Side-chain swaps in a minibinder against an mRNA interferase

The target was an mRNA interferase with this sequence: MVMICEQGDIIAVDFEPSVGHEPNKYRPALVVSSNTFNARSSLTAVCPITSVNNGYPLHVGIDHEEVRGFVCVEQVRTVDLSNRRCKRLAQASEDDMGLVLSYVASIFGL

The starting minibinder had this sequence: SLVSEGEVREFRRAGRRLLAEQPPYLKTTARRMIGRAIDNFRRSEDPNALALAFRELAEIRRVLEPIGRKVRAIRREVMGEPQ

Predicted structure:
Amino acid sequence: MVMICEQGDIIAVDFEPSVGHEPNKYRPALVVSSNTFNARSSLTAVCPITSVNNGYPLHVGIDHEEVRGFVCVEQVRTVDLSNRRCKRLAQASEDDMGLVLSYVASIFGL
Amino acid sequence: SLVSEGEVREFRRAGRRLLAEQPPYLKTTARRMIGRAIDNFRRSEDPNALALAFRELAEIRRVLEPIGRKVRAIRREVMGEPQ
């Protein structure tokens, strides 16, 4: 049974799970969906984190002991974690989460 | 708990007023911060708990201002919103 992710968790997840002999590619992502949604759904909404600073306006820089990079809010997507393994790496700060969630709201016209 | 339910209601009302001041795109962020402040107040054993709780609300307002400025700038750049 996979672990229930919480909003603000930085997790390692394989967005394209291997079916053959290829090794899985785990990438960091920030959980943006609510705890209620995560507990009641196989789906979790996440934003990928990249190490590359492209200067894109919706990127949010983060710097934690375990994870350093840029949260790509414009790439918000759902992943089905019921059949995937994920590993919790860190928890985003309140300031970082505040900016990220406000960007998500803005993408949706709120 | 040393705080009364009357004091909790007073503080929740102040929190709702702060939340009402926020634009829609800051509501989730503000709600998270205010919710934590309410939980901290309810659990407090400090004899000055109510005064400290109101100081925390003032701090939340100060923290939300620079976040709001960054978000408004991005909304102008990416969404084409006016000044």

All structures and binding effects described here were predicted by computation, and none was measured.

The first step made the swap V71W in the starting design, which served as the baseline. The variant was predicted to associate with the target far less readily. Val71, in binder helix 3, had rested against target Ser102 and Tyr103, whereas the tryptophan variant had no reliable bound arrangement. The large indole ring probably could not fit a space suited to valine.

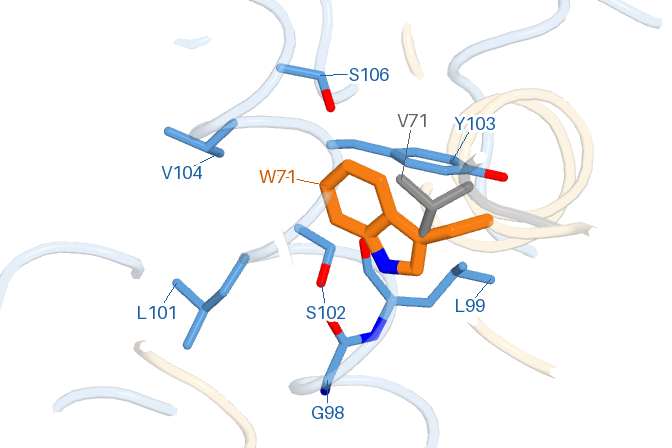
V71W laid onto the earlier design's pose, with the old side chain in gray, the new one in orange and target residues, including Ser102 and Tyr103, in blue. In every panel, a dashed line is a polar contact in that particular model; a bond that most other predictions lack is treated as absent in the text.

For R32Y, in binder helix 2, the prediction was better binding. Arg32 had made a hydrogen bond to target Gln7 and a salt bridge with target Glu94. Tyr32 instead lay against target Gln7, Met97 and Leu101, suggesting that covering this partly nonpolar patch was worth more than the polar links. Elsewhere, binder Tyr25 lost its backbone hydrogen bond to target Ser102, and binder Glu56 came near the like charge of target Glu94. The variant became the baseline.

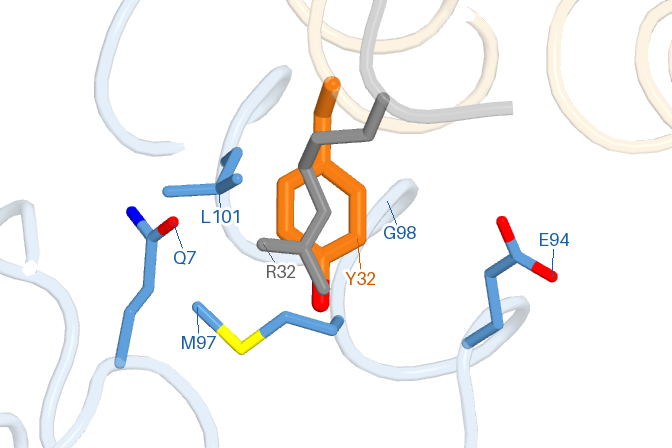
R32Y with target Gln7, Glu94, Met97 and Leu101.

What R36Y did was sharply reduce predicted binding. Arg36, one turn further along binder helix 2, only grazed target Glu94 in the baseline, yet the tyrosine variant could not be placed with confidence. So slight a contact did not explain the loss, although a positive charge may have helped near the acidic target residue. Arg36 stayed.

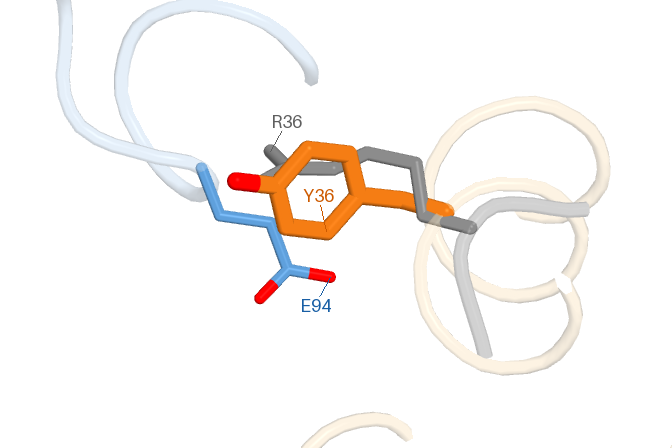
R36Y beside target Glu94.

Incorporating Y25N was predicted to lower affinity greatly. Tyr25, in binder helix 2, had only brushed target Ser102 and Leu110, but with asparagine no dependable complex emerged. The contacts left the size of this effect unexplained. Asparagine is a poor helix former and may have unsettled the binder itself. The swap was dropped.

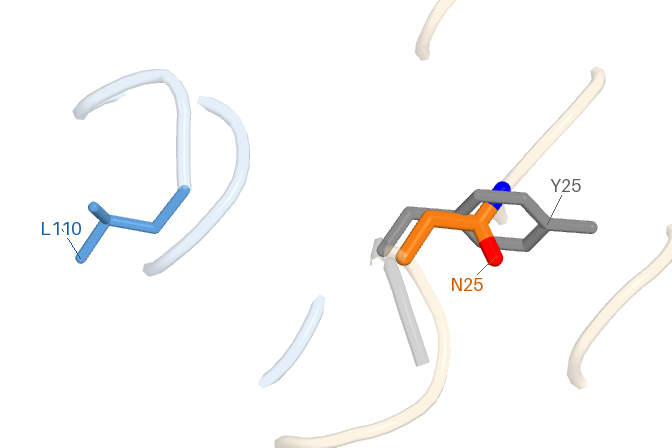
Y25N beside target Leu110.

The M79S variant was expected to associate far less readily than the baseline. Met79, in binder helix 3, had leaned on target Ser106 and Ile107, and the serine variant had no convincing position on the target. A short, polar side chain presumably could not replace the nonpolar surface that methionine offered. The baseline was unchanged.

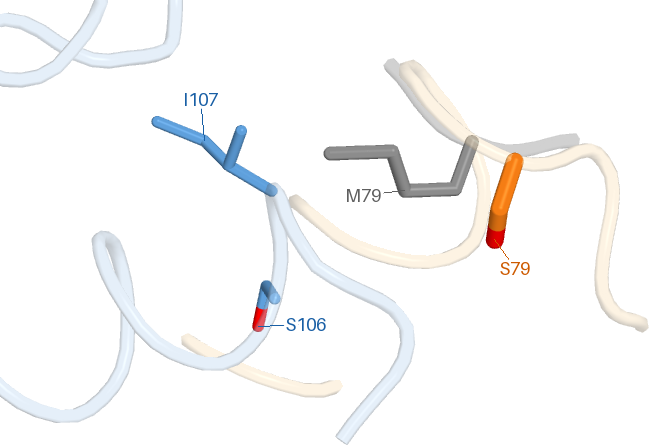
M79S with target Ser106 and Ile107.

For E77Q, the computed verdict was no real difference. Glu77, in binder helix 3, had rested on target Pro57, which Gln77 scarcely reached. Neither the negative charge nor this contact with a target loop appeared to matter much, and the swap was not carried forward.

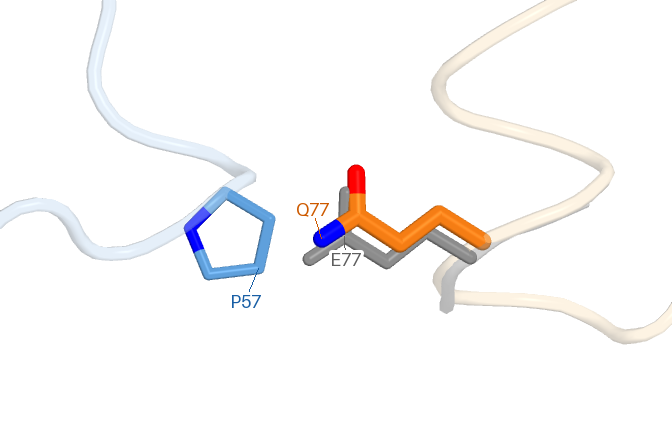
E77Q beside target Pro57.

The effect of M79F was to strengthen predicted binding. Binder Phe79 kept methionine's contacts with target Ser106 and Ile107 and also reached target Leu58. Elsewhere, binder Ile67 gained contact with target Asp95, while binder Arg75 lost its packing against target Ser106 but kept the hydrogen bond. Taken with the serine result, this suggested that the site rewarded a large hydrophobic group spanning the target's helix and neighboring loop. Phe79 joined the baseline.

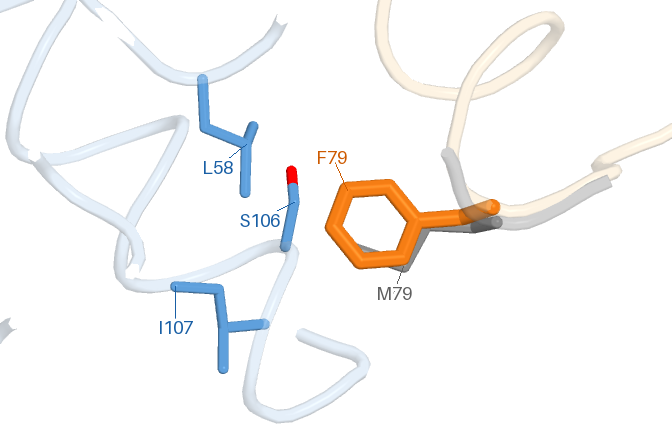
M79F with target Leu58, Ser106 and Ile107.

Introducing T28Y was predicted to cut affinity steeply. Thr28, in binder helix 2, had sat against target Leu101 and Ala105. Tyr28 gave up both and met target Leu110 instead. The ring was probably too large to lie where threonine had, and its new contact seemed a poor substitute. The swap was set aside.

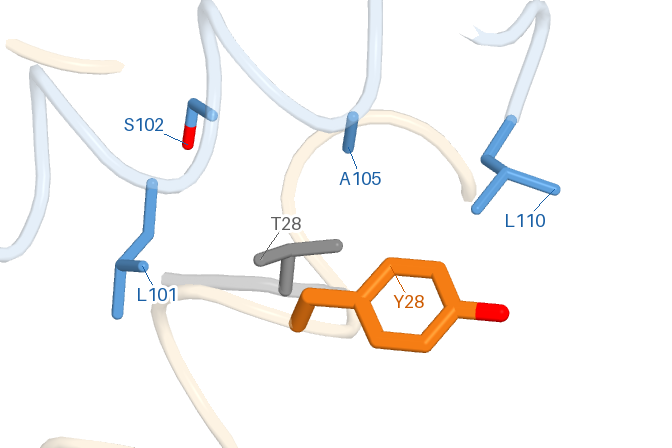
T28Y with target Leu101, Ala105 and Leu110.

With R75E, modelled association was far weaker than for the baseline. Arg75, in binder helix 3, had formed hydrogen bonds to target Ser106 and the backbone of target Leu110. The glutamate variant yielded no trustworthy bound structure and was discarded. Glutamate is shorter, oppositely charged and lacks arginine's hydrogen bond donors, so it probably could not maintain those links.

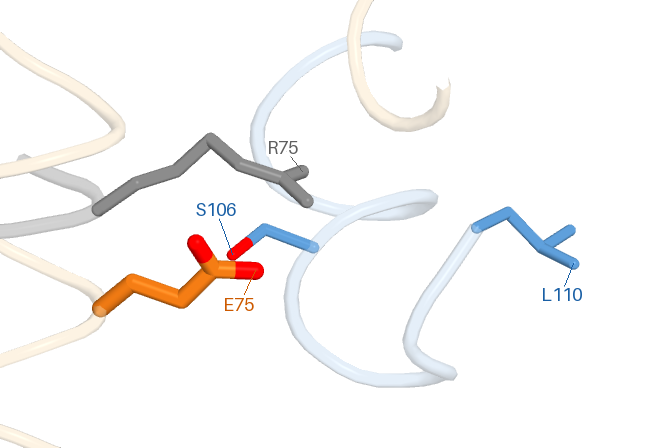
R75E with target Ser106 and Leu110.

The next step combined V71M and R75M, and the prediction was much worse binding. In the baseline, binder Val71 touched target Ser102, and binder Arg75 bonded to target Ser106 and Leu110. The double variant could not be positioned reliably. Crowding at position 71 or lost hydrogen bonds at position 75 could each have been responsible, but the step did not separate them. Neither swap was kept.

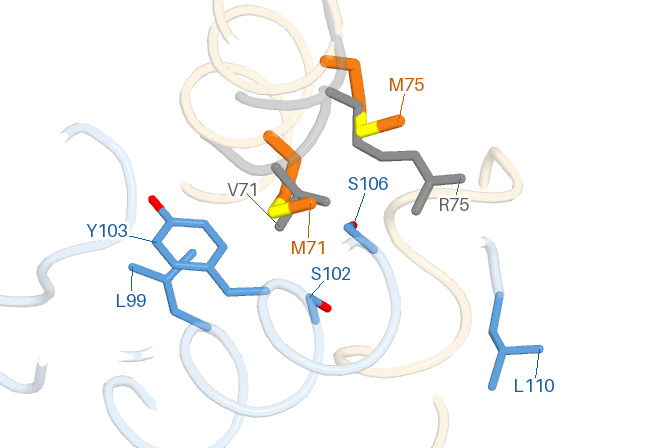
V71M and R75M with target Ser102, Tyr103, Ser106 and Leu110.

What T29A did was improve predicted binding. Thr29, in binder helix 2, had touched target Gly98 and formed hydrogen bonds to its backbone and to target Ser102. Ala29 kept only the packing against the glycine, while binder Ile67 shifted its contact from target Asp95 to target Gly98. Because glycine has no side chain, a small, helix-favoring alanine may have allowed a closer fit. Hydrogen bonds can also bring little net gain when they merely replace bonds to water. Ala29 entered the baseline.

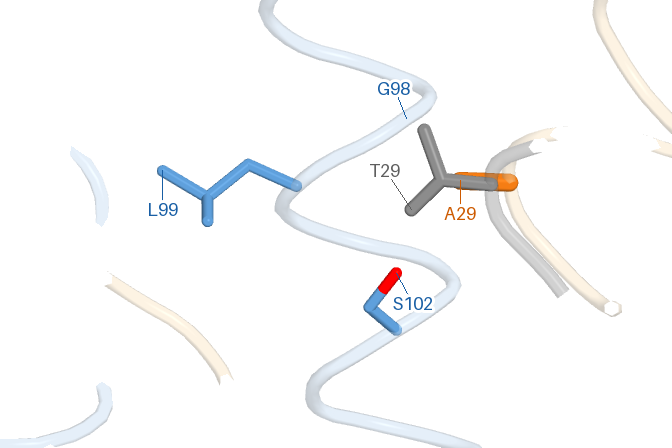
T29A with target Gly98, Leu99 and Ser102.

Incorporating R75T was expected to reduce affinity severely. Binder Thr75 made neither of arginine's hydrogen bonds and only skimmed target Ser106. The losses spread, as binder Val71 parted from target Ser102 and binder Phe79 from target Leu58 and Ile107. Arginine, which was retained, thus seemed to help seat this whole stretch of helix 3.

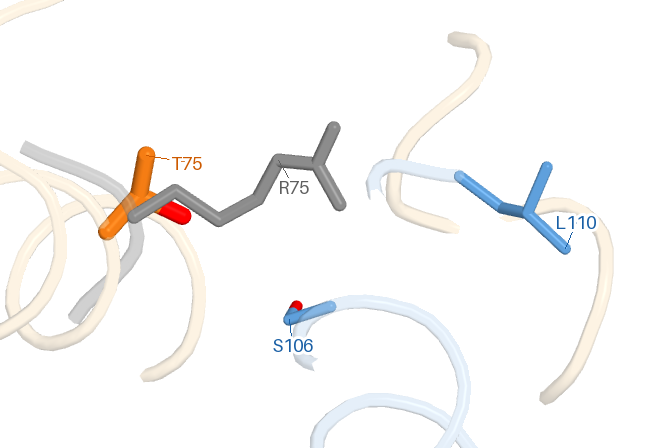
R75T with target Ser106 and Leu110.

The R75Y variant was predicted to associate much less readily than the baseline. In place of arginine's hydrogen bonds, binder Tyr75 made no lasting contact with the target, and binder Val71 and Phe79 lost the same contacts as in the threonine variant. Bulk and a hydroxyl group were apparently not enough, and the baseline stood.

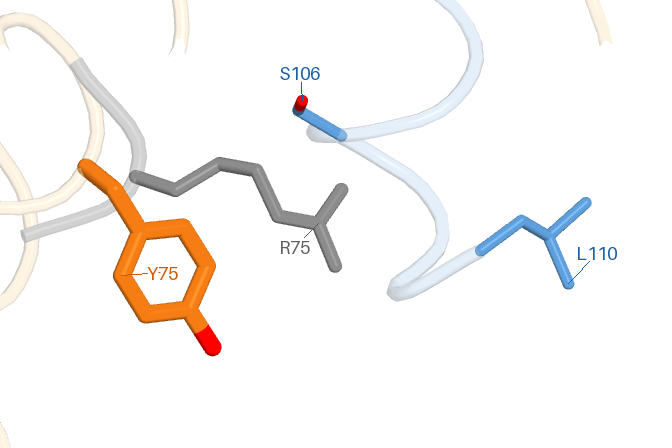
R75Y with target Ser106 and Leu110.

For F79H, the computed verdict was far worse binding. Binder Phe79 had nestled against target Leu58, Ser106 and Ile107, whereas the histidine variant had no well-defined binding mode. Histidine is also aromatic but is smaller and more polar, so the site probably needed hydrophobic character more than a ring as such. Phe79 remained.

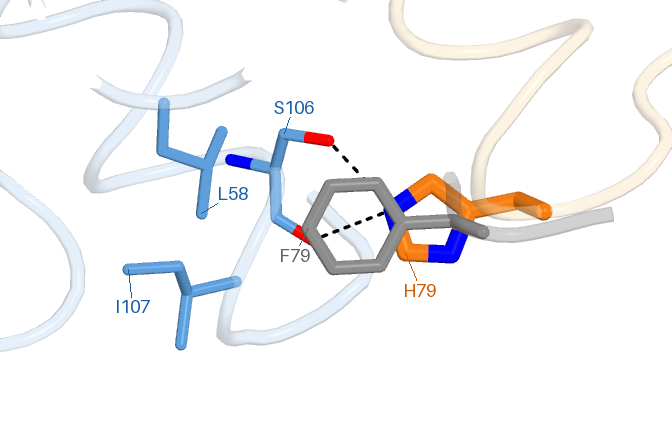
F79H with target Leu58, Ser106 and Ile107.

The joint effect of T28L and V63K was to boost predicted binding. In binder helix 2, Leu28 kept threonine's contact with target Ala105 but not with target Leu101. In binder helix 3, Val63 had hardly met target Asp95, whereas Lys63 formed a salt bridge with target Glu94. Binder Pro24 also gained contact with target Leu110, and binder Tyr25 recovered its backbone hydrogen bond to target Ser102. Better seating of helix 2 or charge pairing could have helped, and this step alone credited neither swap. Both passed into the baseline.

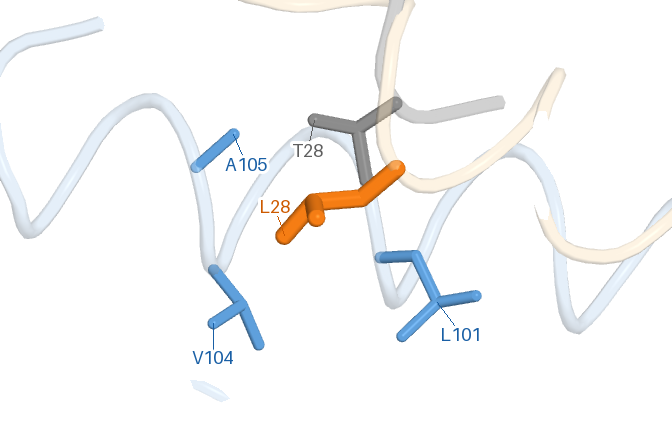
T28L with target Leu101, Val104 and Ala105.

Introducing K63G was predicted to leave affinity about the same. Binder Gly63 lost the salt bridge with target Glu94 and made no persistent contact of its own. The bridge therefore appeared dispensable, as exposed charge pairs often are, hinting that Leu28 had mattered more in the preceding step. The baseline kept Lys63.

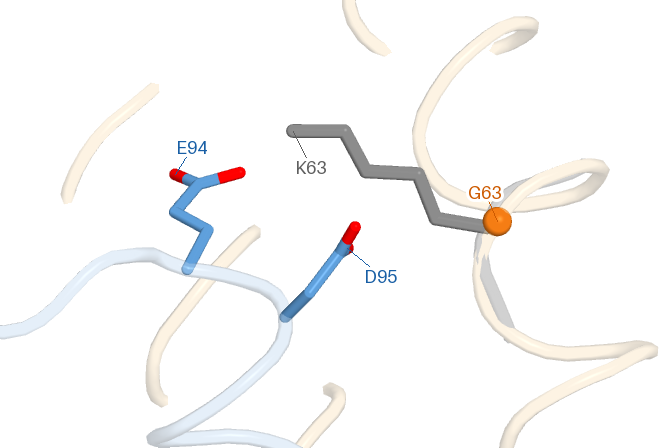
K63G with target Glu94 and Asp95.

The L26N variant was expected to associate about as readily as the baseline. Leu26, in binder helix 2, had only grazed target Ser102, to which Asn26 formed a hydrogen bond. Binder Leu28 and Lys63 gained contacts with target Leu101 and Asp95, respectively, while binder Arg36 lost its packing against target Glu94. The cost of stripping water from asparagine may have offset the gains. The swap was not adopted.

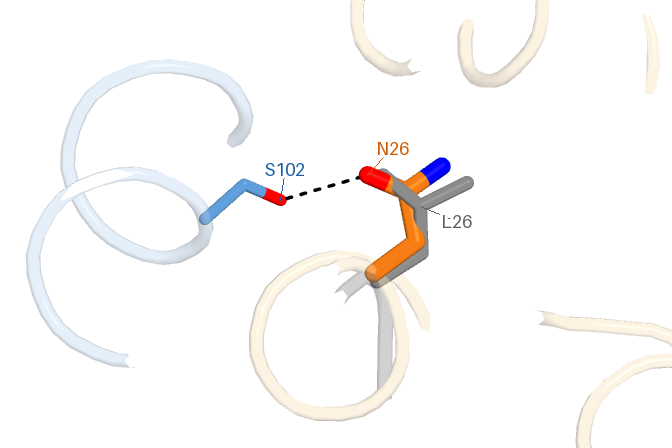
L26N beside target Ser102.

For R75F, the prediction was worse binding. Binder Phe75 traded arginine's hydrogen bonds for packing against target Leu58 and Ser106, and binder Phe79 lost contact with target Ser106 and Ile107. The two rings may have competed for one patch. The new packing perhaps explained why the loss was milder than with glutamate, threonine or tyrosine. Arg75 stayed in place.

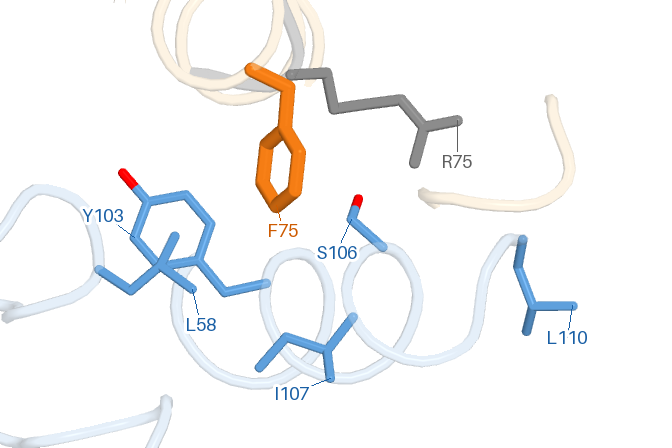
R75F with target Leu58, Ser106, Ile107 and Leu110.

The best design in the series carried T28L, T29A, R32Y, V63K and M79F. It was predicted to bind far better than the start, and its interface was modelled with confidence.

Its sequence was: SLVSEGEVREFRRAGRRLLAEQPPYLKLAARYMIGRAIDNFRRSEDPNALALAFRELAEIRRKLEPIGRKVRAIRREVFGEPQ

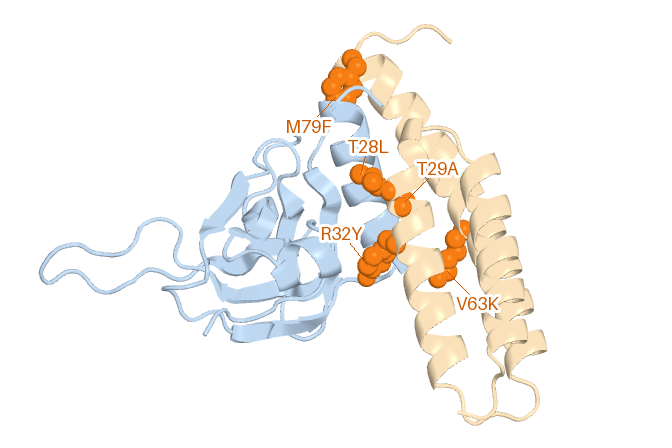
The whole final complex, with the target in pale blue, the binder in pale orange and the side chains that differ from the start as orange spheres.

Overall, the predictions favored two binder helices fitted closely against the target helix running from Glu94 to Ile107. On binder helix 2, they preferred tyrosine at position 32 to cover target Gln7, Met97 and Leu101, and a small alanine at 29 opposite target Gly98. Leucine at 28, tested only alongside a swap at 63, was accommodated beside target Ala105. Binder Tyr25 and Arg36 were worth preserving even when their contacts looked slight.

On binder helix 3, the predictions favored compact valine at position 71, arginine at 75 for hydrogen bonds to target Ser106 and the Leu110 backbone, and hydrophobic phenylalanine at 79 against target Leu58, Ser106 and Ile107. Binder Met33, Ile67, Lys70, Ile74 and Val78 added packing but were never varied. The binder swaps L26N, K63G and E77Q made little difference, so an extra hydrogen bond or salt bridge was no guarantee of higher predicted affinity. The changes to avoid, by these predictions, were large rings at binder positions 28 and 71, polar side chains at 79, asparagine at 25, tyrosine at 36 and every tested replacement of Arg75.